The binder covers a mixed surface on a C2H2-type domain-containing protein from Acidobacteriota. Aromatic loop and helix residues lie beside stretches of leucine, valine and proline, with acidic side chains scattered among them. A 90-residue minibinder lays its second and third helices across this area. All structures here are computed, and each effect on binding reflects how a structure predictor judged the interface, with nothing measured.

Target sequence: MVGSQDRGERELAEAMRQGMRRRGEQAFGEYFDRHGRSCALGAAYDGMYLLPADPGKARPQQLDRLFECLEGTVRRCPHAGCRKKLALGVIIVHLNDDHRWTREQIVDWLVGPSVADATH

Starting binder: MKSNKLLKEFLKLKEQFLEKFKELKESEDFEELFDDFIFMFFRLMYRIIKAILKSKDPEEIKFFIEELKRVRKLFLEMFEEREKRRKKKQ

Predicted complex (target, then binder):
């Protein structure tokens, strides 16, 4: 993993872990459901936006890196037999809703070797 | 565009999001309305992502990718506005 994309994906995975601590169960089909559950991307936003007990810790530059990662990084879906190649944020929702990956599996994929995606 | 239904559903939700954006930007009750705006952003973003996943038309996909970027810019604008208002209270 290299450059700003590594940092963005690492920050995304950490935000997702933080959101998973706040909402222990996974949602499907929506970012947050009425039972306090979150999908993988909802967990990431929860961890990013609801983290600061200290106002001002969430800075626009961190948000820019997150959105650039979600929108600017194209990844192949890691699910066996799937051929989708789309922006990272779209692939995360696809994994969550269509392949029913756990949020933990998605975190593990995000922090794993990105070189495998580059060889596809 | 091949799917009129996807576009109609998106435009309806986008109009609702833009109304919340305008309401928040002009509000004296910014912090009270900020959570509503954030959740409307999530609803719109999720709808755009699902439209991208469902679409088989490359031009429709390009359209929704560009809309995603536009919605993101408006979201970040309000985050910056929130910081400006917090500094004025200090």
């Amino acid at each position: 993993m290299v450059g700003s994309q590594d940092r963005g994906e690492r920050e995304l995975a950490e935000a997702m872990r933080q959101g998973m601590r706040r909402r222990g169960e996974q949602a499907f089909g929506e970012y947050f459901d009425r039972h306090g559950r979150s999908c993988a991307l909802g967990a990431a936003y929860d961890g990013m936006y609801l983290l600061p007990a200290d106002p001002g810790k969430a800075r626009p530059q961190q948000l820019d890196r997150l959105f650039e990662c979600l929108e600017g990084t194209v990844r192949r879906c890691p699910h066996a037999g799937c051929r989708k190649k789309l922006a990272l944020g779209v692939i995360i929702v696809h994994l969550n809703d269509d392949h029913r990956w756990t949020r933990e599996q998605i975190v593990d994929w995000l922090v794993g070797p990105s070189v495998a995606d580059a060889t596809h | 565009m091949k799917s009129n239904k996807l576009l109609k559903e998106f435009l309806k939700l986008k109009e609702q999001f833009l109304e919340k954006f305008k309401e928040l930007k002009e509000s004296e009750d910014f912090e009270e309305l900020f959570d509503d705006f954030i959740f409307m952003f999530f609803r719109l973003m999720y709808r755009i992502i699902k439209a991208i996943l469902k679409s088989k038309d490359p031009e429709e996909i390009k359209f929704f990718i560009e809309e995603l970027k536009r919605v993101r810019k408006l979201f970040l604008e309000m985050f910056e506005e929130r910081e400006k208002r917090r500094k004025k209270k200090q």

Each candidate is built on the best design so far, the template, and compared with it. Changes always refer to binder residues.

## Candidate 1: Tyr46Lys

According to the prediction, Tyr46Lys makes the binder worse at holding the target. On helix 2, the tyrosine rests against the target's Gly29, Glu30, Tyr31 and Val93 and hydrogen bonds to Asp97. Lysine keeps only Tyr31 and a hydrogen bond to the Gly29 backbone. A flexible chain probably covers this loop less well than a ring.

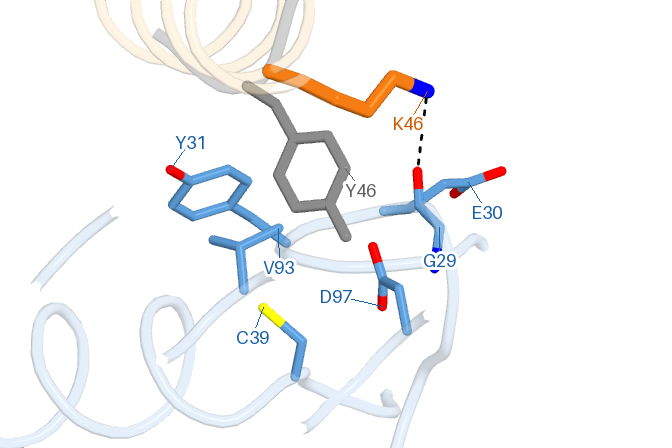
Tyr46Lys near the target's Gly29, Tyr31 and Asp97, with the old side chain gray, the new one orange and target residues blue. Dashes in these pictures mark polar contacts in a single prediction; some don't hold up in repeat predictions, and the text doesn't count them.

## Candidate 2: Leu53Ile/Leu76Lys

Leu53Ile/Leu76Lys yields a binder predicted to grip less firmly than the template. On helix 2, Ile53 stays near the target's Lys84, Val90 and His94 and adds Val93. On helix 3, Lys76 trades nonpolar contact with Leu63 and Phe67 for a salt bridge to Asp64. That trade may be the cost, but the two effects cannot be separated.

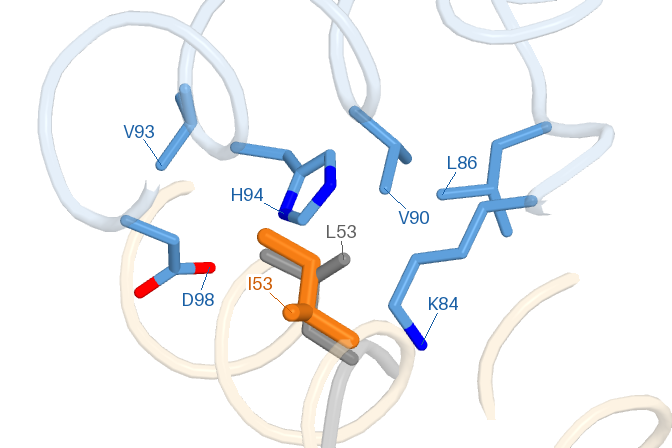
Leu53Ile beside the target's Lys84, Val90, Val93 and His94.

## Candidate 3: Leu76Ile/Arg86Lys

For predicted binding, Leu76Ile/Arg86Lys is about neutral. Ile76 keeps the target's Phe67 but leaves Leu63. Farther along helix 3, Arg86 only grazes the target's Pro55 and Gly56, and lysine finds no lasting partner. Both changes preserve the side chain's chemistry, which may be why they are tolerated.

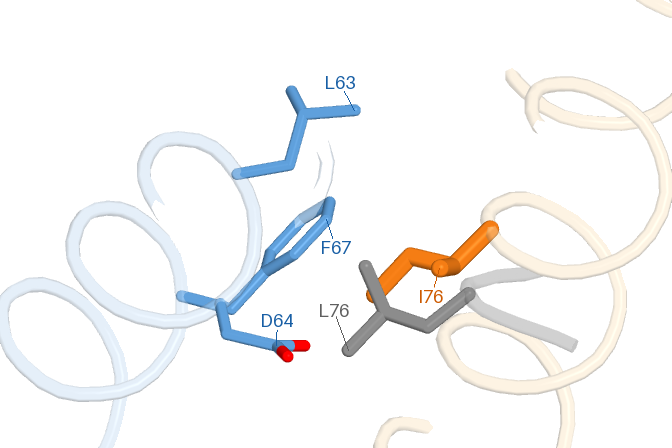
Leu76Ile with the target's Leu63, Asp64 and Phe67.

## Candidate 4: Arg72Ile

With Arg72Ile present, the binder's hold is expected to loosen. This helix 3 arginine lies against the target's Phe67 and forms a salt bridge with Glu71. Isoleucine keeps only Phe67, so the missing charge pair is the likely cause.

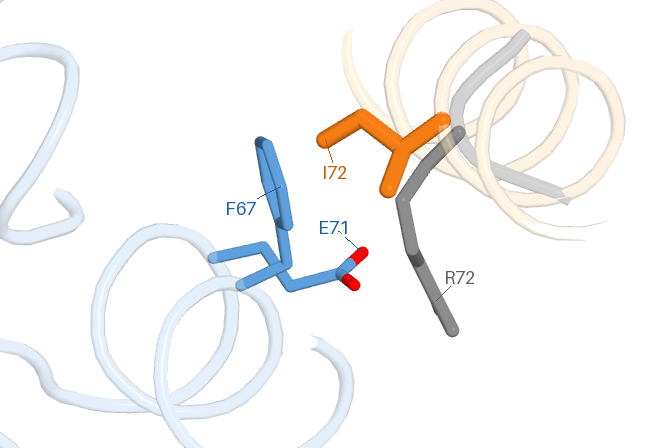
Arg72Ile next to the target's Phe67 and Glu71.

## Candidate 5: Glu80Arg

Applied to the template, Glu80Arg favors binding in the model. The glutamate on helix 3 has no stable partner, whereas arginine reaches the target's Pro60, although the binder's Phe79 slips off Ala58. A positive charge may also suit the neighborhood of the target's Asp64 better than a negative one. This candidate becomes the template.

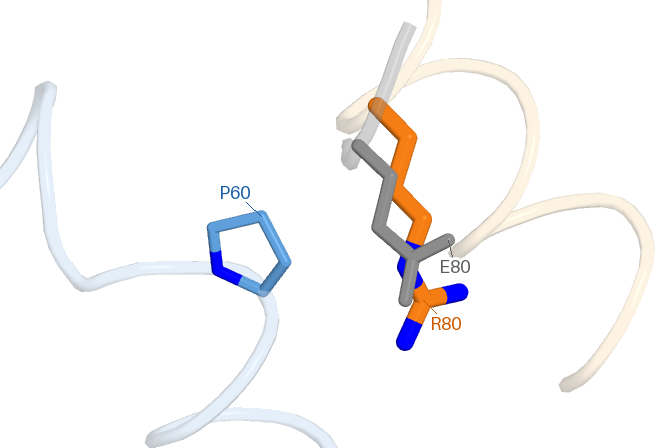
Glu80Arg and the target's Pro60.

## Candidate 6: Phe41Arg/Leu53Phe

The prediction has Phe41Arg/Leu53Phe making the binder far worse at holding the target. In the template, Phe41 on helix 2 meets the target's Phe67, while Leu53 sits against Lys84, Val90 and His94. The new complex cannot be placed reliably, so there are no new contacts to interpret. Charge at an aromatic contact and extra bulk at 53 are both plausible culprits.

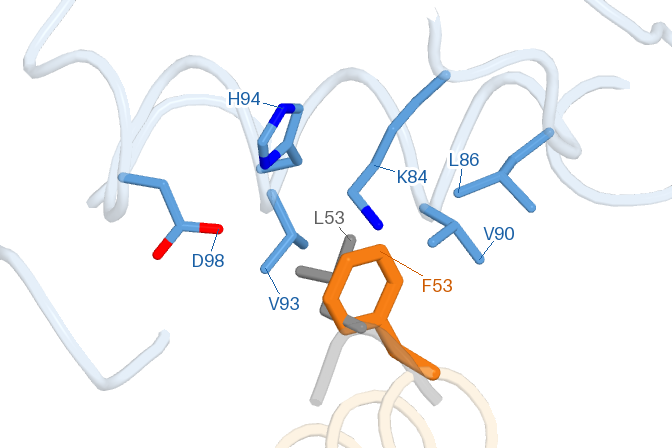
Leu53Phe with the target's Lys84, Leu86, Val90 and His94.

## Candidate 7: Arg72Val

Arg72Val gives a binder with a weaker computed grip than the template's. Valine touches the target's Phe67 and Glu71 but cannot form the salt bridge. Helix 2 gains contacts with the target's Glu30, Tyr45 and Tyr49, while the binder's Arg80 leaves Pro60. As with isoleucine, nonpolar contact seems a poor substitute for the charge pair.

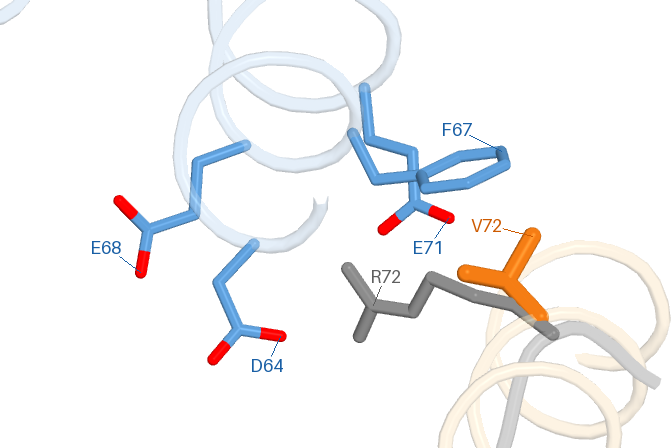
Arg72Val among the target's Asp64, Phe67, Glu68 and Glu71.

## Candidate 8: Phe42Met/Tyr46His

For modelled binding, Phe42Met/Tyr46His is strongly detrimental. Met42 on helix 2 meets the same target aromatics as phenylalanine: Tyr31, Phe32 and Tyr45. His46 keeps Gly29, Tyr31 and the hydrogen bond to Asp97 but loses Glu30. These modest differences do not explain so large a drop.

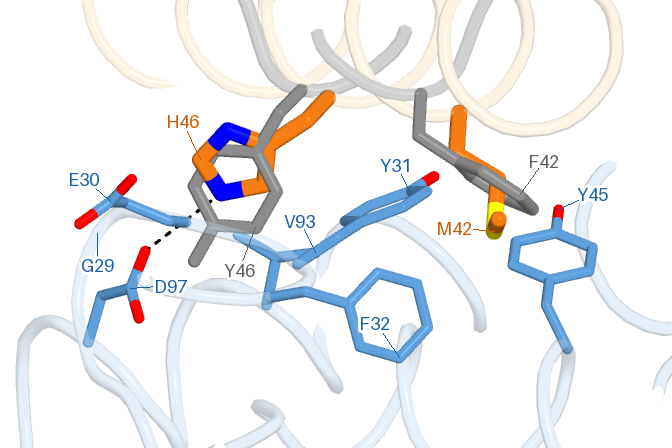
Phe42Met/Tyr46His facing the target's Tyr31, Phe32, Tyr45 and Asp97.

## Candidate 9: Phe39Trp/Tyr46His

Provided Phe39Trp/Tyr46His is present, the predicted hold tightens. Phe39 on helix 2 has no consistent target contact, but the larger tryptophan reaches Phe32 and Pro52. His46 stays along the target's Gly29, Glu30 and Tyr31, hydrogen bonding to the Gly29 backbone instead of Asp97. The added ring contact is an appealing explanation, though neither change is tested alone. Both enter the template.

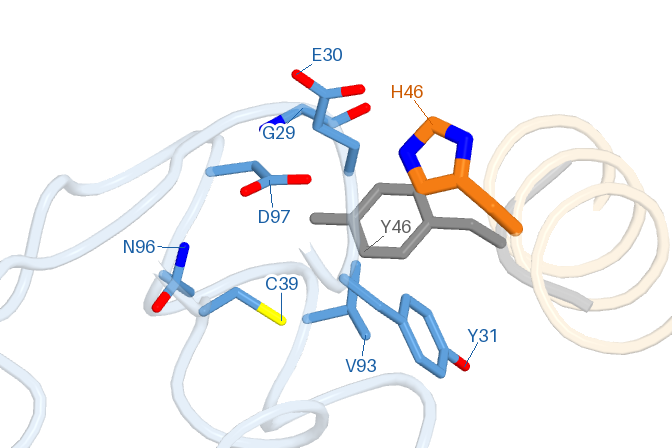
Tyr46His alongside the target's Gly29, Glu30, Tyr31 and Asp97.

## Candidate 10: Leu53Phe/Arg72Gln

On the new template, Leu53Phe/Arg72Gln heavily disfavors computed binding. Phe53 adds the target's Leu86 but loses a backbone hydrogen bond to Lys84. Gln72 replaces the Glu71 salt bridge with a hydrogen bond, and the binder's Phe79 leaves Ala58 and Pro60. Losing the charge fits the earlier results at 72, though the bulky ring may contribute too.

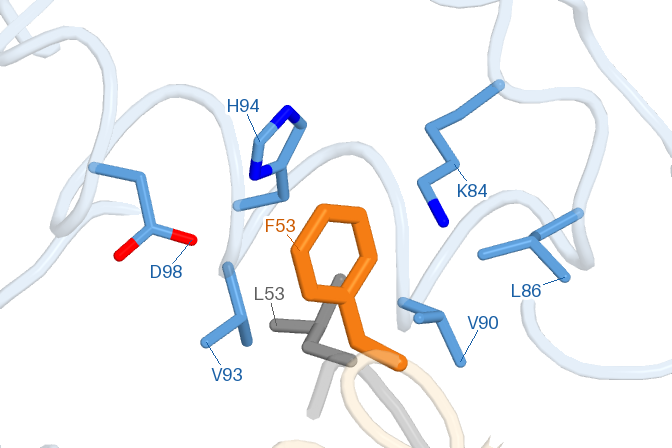
Leu53Phe near the target's Lys84, Leu86, Val90 and His94.

## Candidate 11: Lys69Tyr/Glu83Gln

According to the prediction, Lys69Tyr/Glu83Gln leaves the binder no better or worse at holding the target. Tyrosine settles against the target's Glu71, which lysine only brushes, and Gln83 touches Pro60 just as glutamate does. Both helix 3 positions appear peripheral.

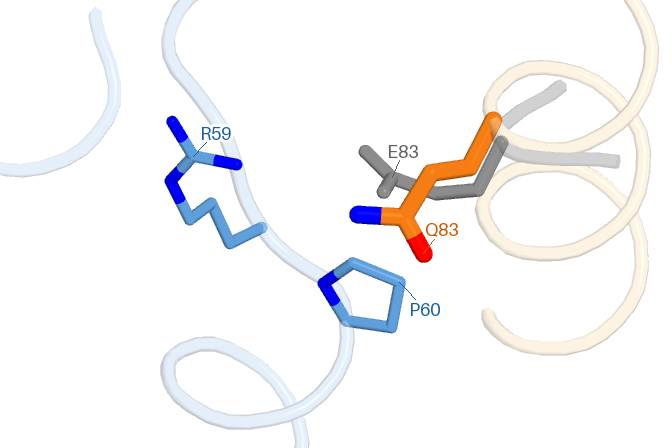
Glu83Gln beside the target's Arg59 and Pro60.

## Candidate 12: Phe42Trp

Phe42Trp yields a binder expected to grip far less firmly than the template. Phenylalanine here contacts the target's Tyr31, Phe32, Tyr45, Leu51 and Pro52. Tryptophan keeps the aromatics but loses Leu51 and Pro52, and the binder's Phe41 leaves Tyr45. The larger ring probably fits this pocket poorly.

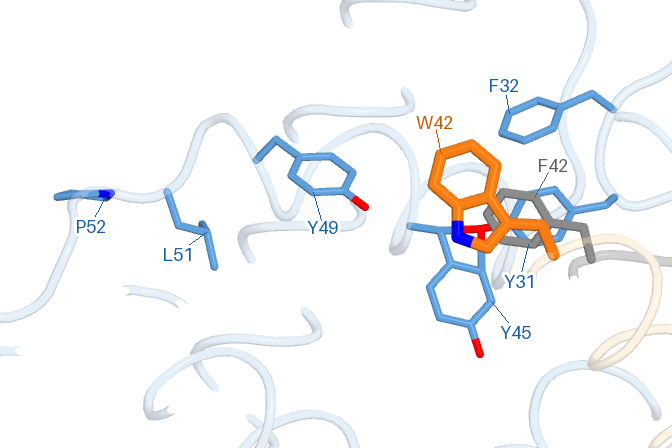
Phe42Trp among the target's Tyr31, Phe32, Tyr45, Leu51 and Pro52.

## Candidate 13: Leu53Asn

For predicted binding, Leu53Asn is roughly neutral. Asparagine keeps the target's His94 and the backbone hydrogen bond to Lys84, and swaps nonpolar contact with Val90 for a hydrogen bond to its backbone. The binder's Lys50 loses a salt bridge to Asp98. Position 53 apparently accepts a polar group of about leucine's size.

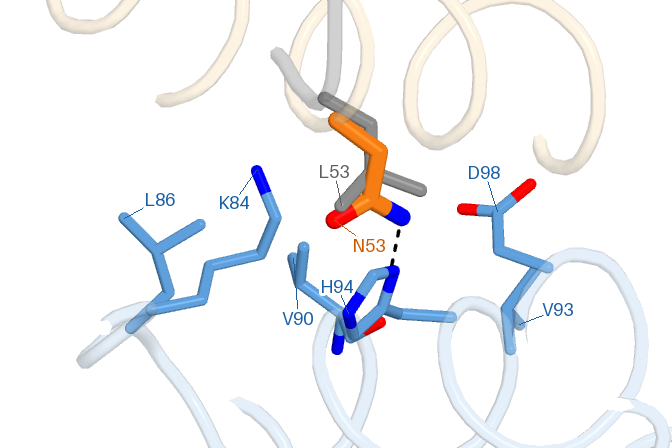
Leu53Asn with the target's Lys84, Val90, His94 and Asp98.

## Candidate 14: Phe42Leu

With Phe42Leu in place, the modelled hold stays about the same. Leucine retains only the target's Tyr31 and Tyr45, but the binder's Trp39 picks up Leu51 and Asp35 picks up Pro52, perhaps compensating. A ring is thus dispensable at 42, and lost contacts alone cannot account for the tryptophan result.

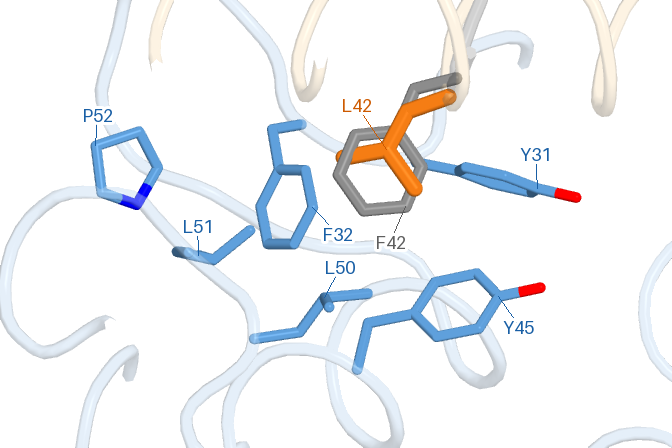
Phe42Leu facing the target's Tyr31, Phe32, Tyr45 and Leu51.

## Candidate 15: Met45Asp

Applied to the template, Met45Asp is predicted to favor binding. The helix 2 methionine makes only glancing contact with the target's Tyr31, whereas aspartate hydrogen bonds to both Tyr31 and Tyr45. A carboxylate is a good acceptor for tyrosine hydroxyls, which likely outweighs the lost hydrogen bonds to the target's Gly29 and Lys84. The change joins the template.

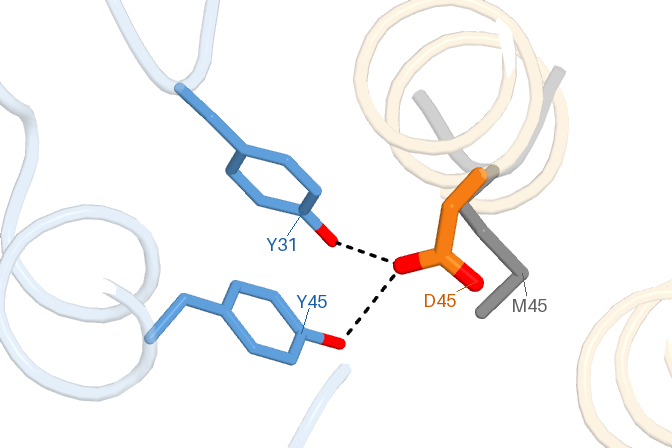
Met45Asp with the target's Tyr31 and Tyr45.

## Candidate 16: Phe79Ile

By the prediction, Phe79Ile makes the binder about as good at holding the target as before. On helix 3, phenylalanine touches the target's Leu50, Ala58 and Leu63, while isoleucine touches Pro60 instead. The contacts do not show why this shift costs so little.

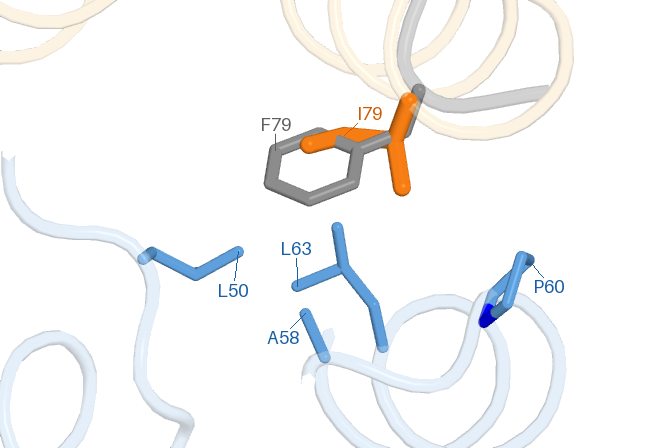
Phe79Ile near the target's Leu50, Ala58, Pro60 and Leu63.

## The resulting design

The best design is candidate 15, carrying Phe39Trp/Met45Asp/Tyr46His/Glu80Arg. Its predicted binding is far better than the starting binder's, and its interface is modelled with confidence. In this complex, the binder's His46 hydrogen bonds to the target's Asp97, and Arg80 forms a salt bridge with Asp64.

Final binder: MKSNKLLKEFLKLKEQFLEKFKELKESEDFEELFDDFIWMFFRLDHRIIKAILKSKDPEEIKFFIEELKRVRKLFLEMFREREKRRKKKQ

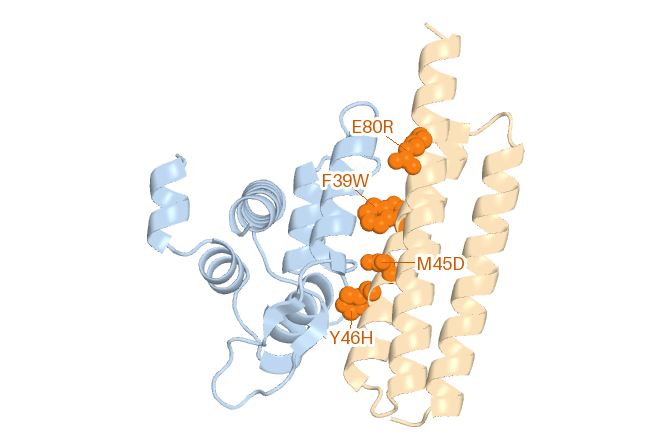
The whole final complex, with the target pale blue, the binder pale orange and side chains that differ from the start shown as orange spheres.

## What this target wants

On binder helix 2, the predictions favor phenylalanine or leucine at 42 in the target's aromatic pocket, and aspartate at 45 to engage Tyr31 and Tyr45. Trp39 and His46 are favored as a pair, covering the target's Phe32 and Pro52 and its Gly29 to Tyr31 loop. Position 53 takes leucine or asparagine. The binder's Ile49 and Ile52 against Val90, and Lys50 against Asp97 and Asp98, belong to the interface but are untested.

On helix 3, the predictions favor arginine at 72 and 80, opposite the target's Glu71 and Asp64. Nonpolar residues at binder positions 75, 76 and 79 cover the area around the target's Leu63 and Phe67, with isoleucine tolerated at 79. Positions 69, 83 and 86 look permissive.

The predictions argue against tryptophan at 42, lysine at 46 and removing the charge at 72. Arg41, Met42, Phe53, and Ile53 with Lys76 also deserve caution, although they appear only in paired changes.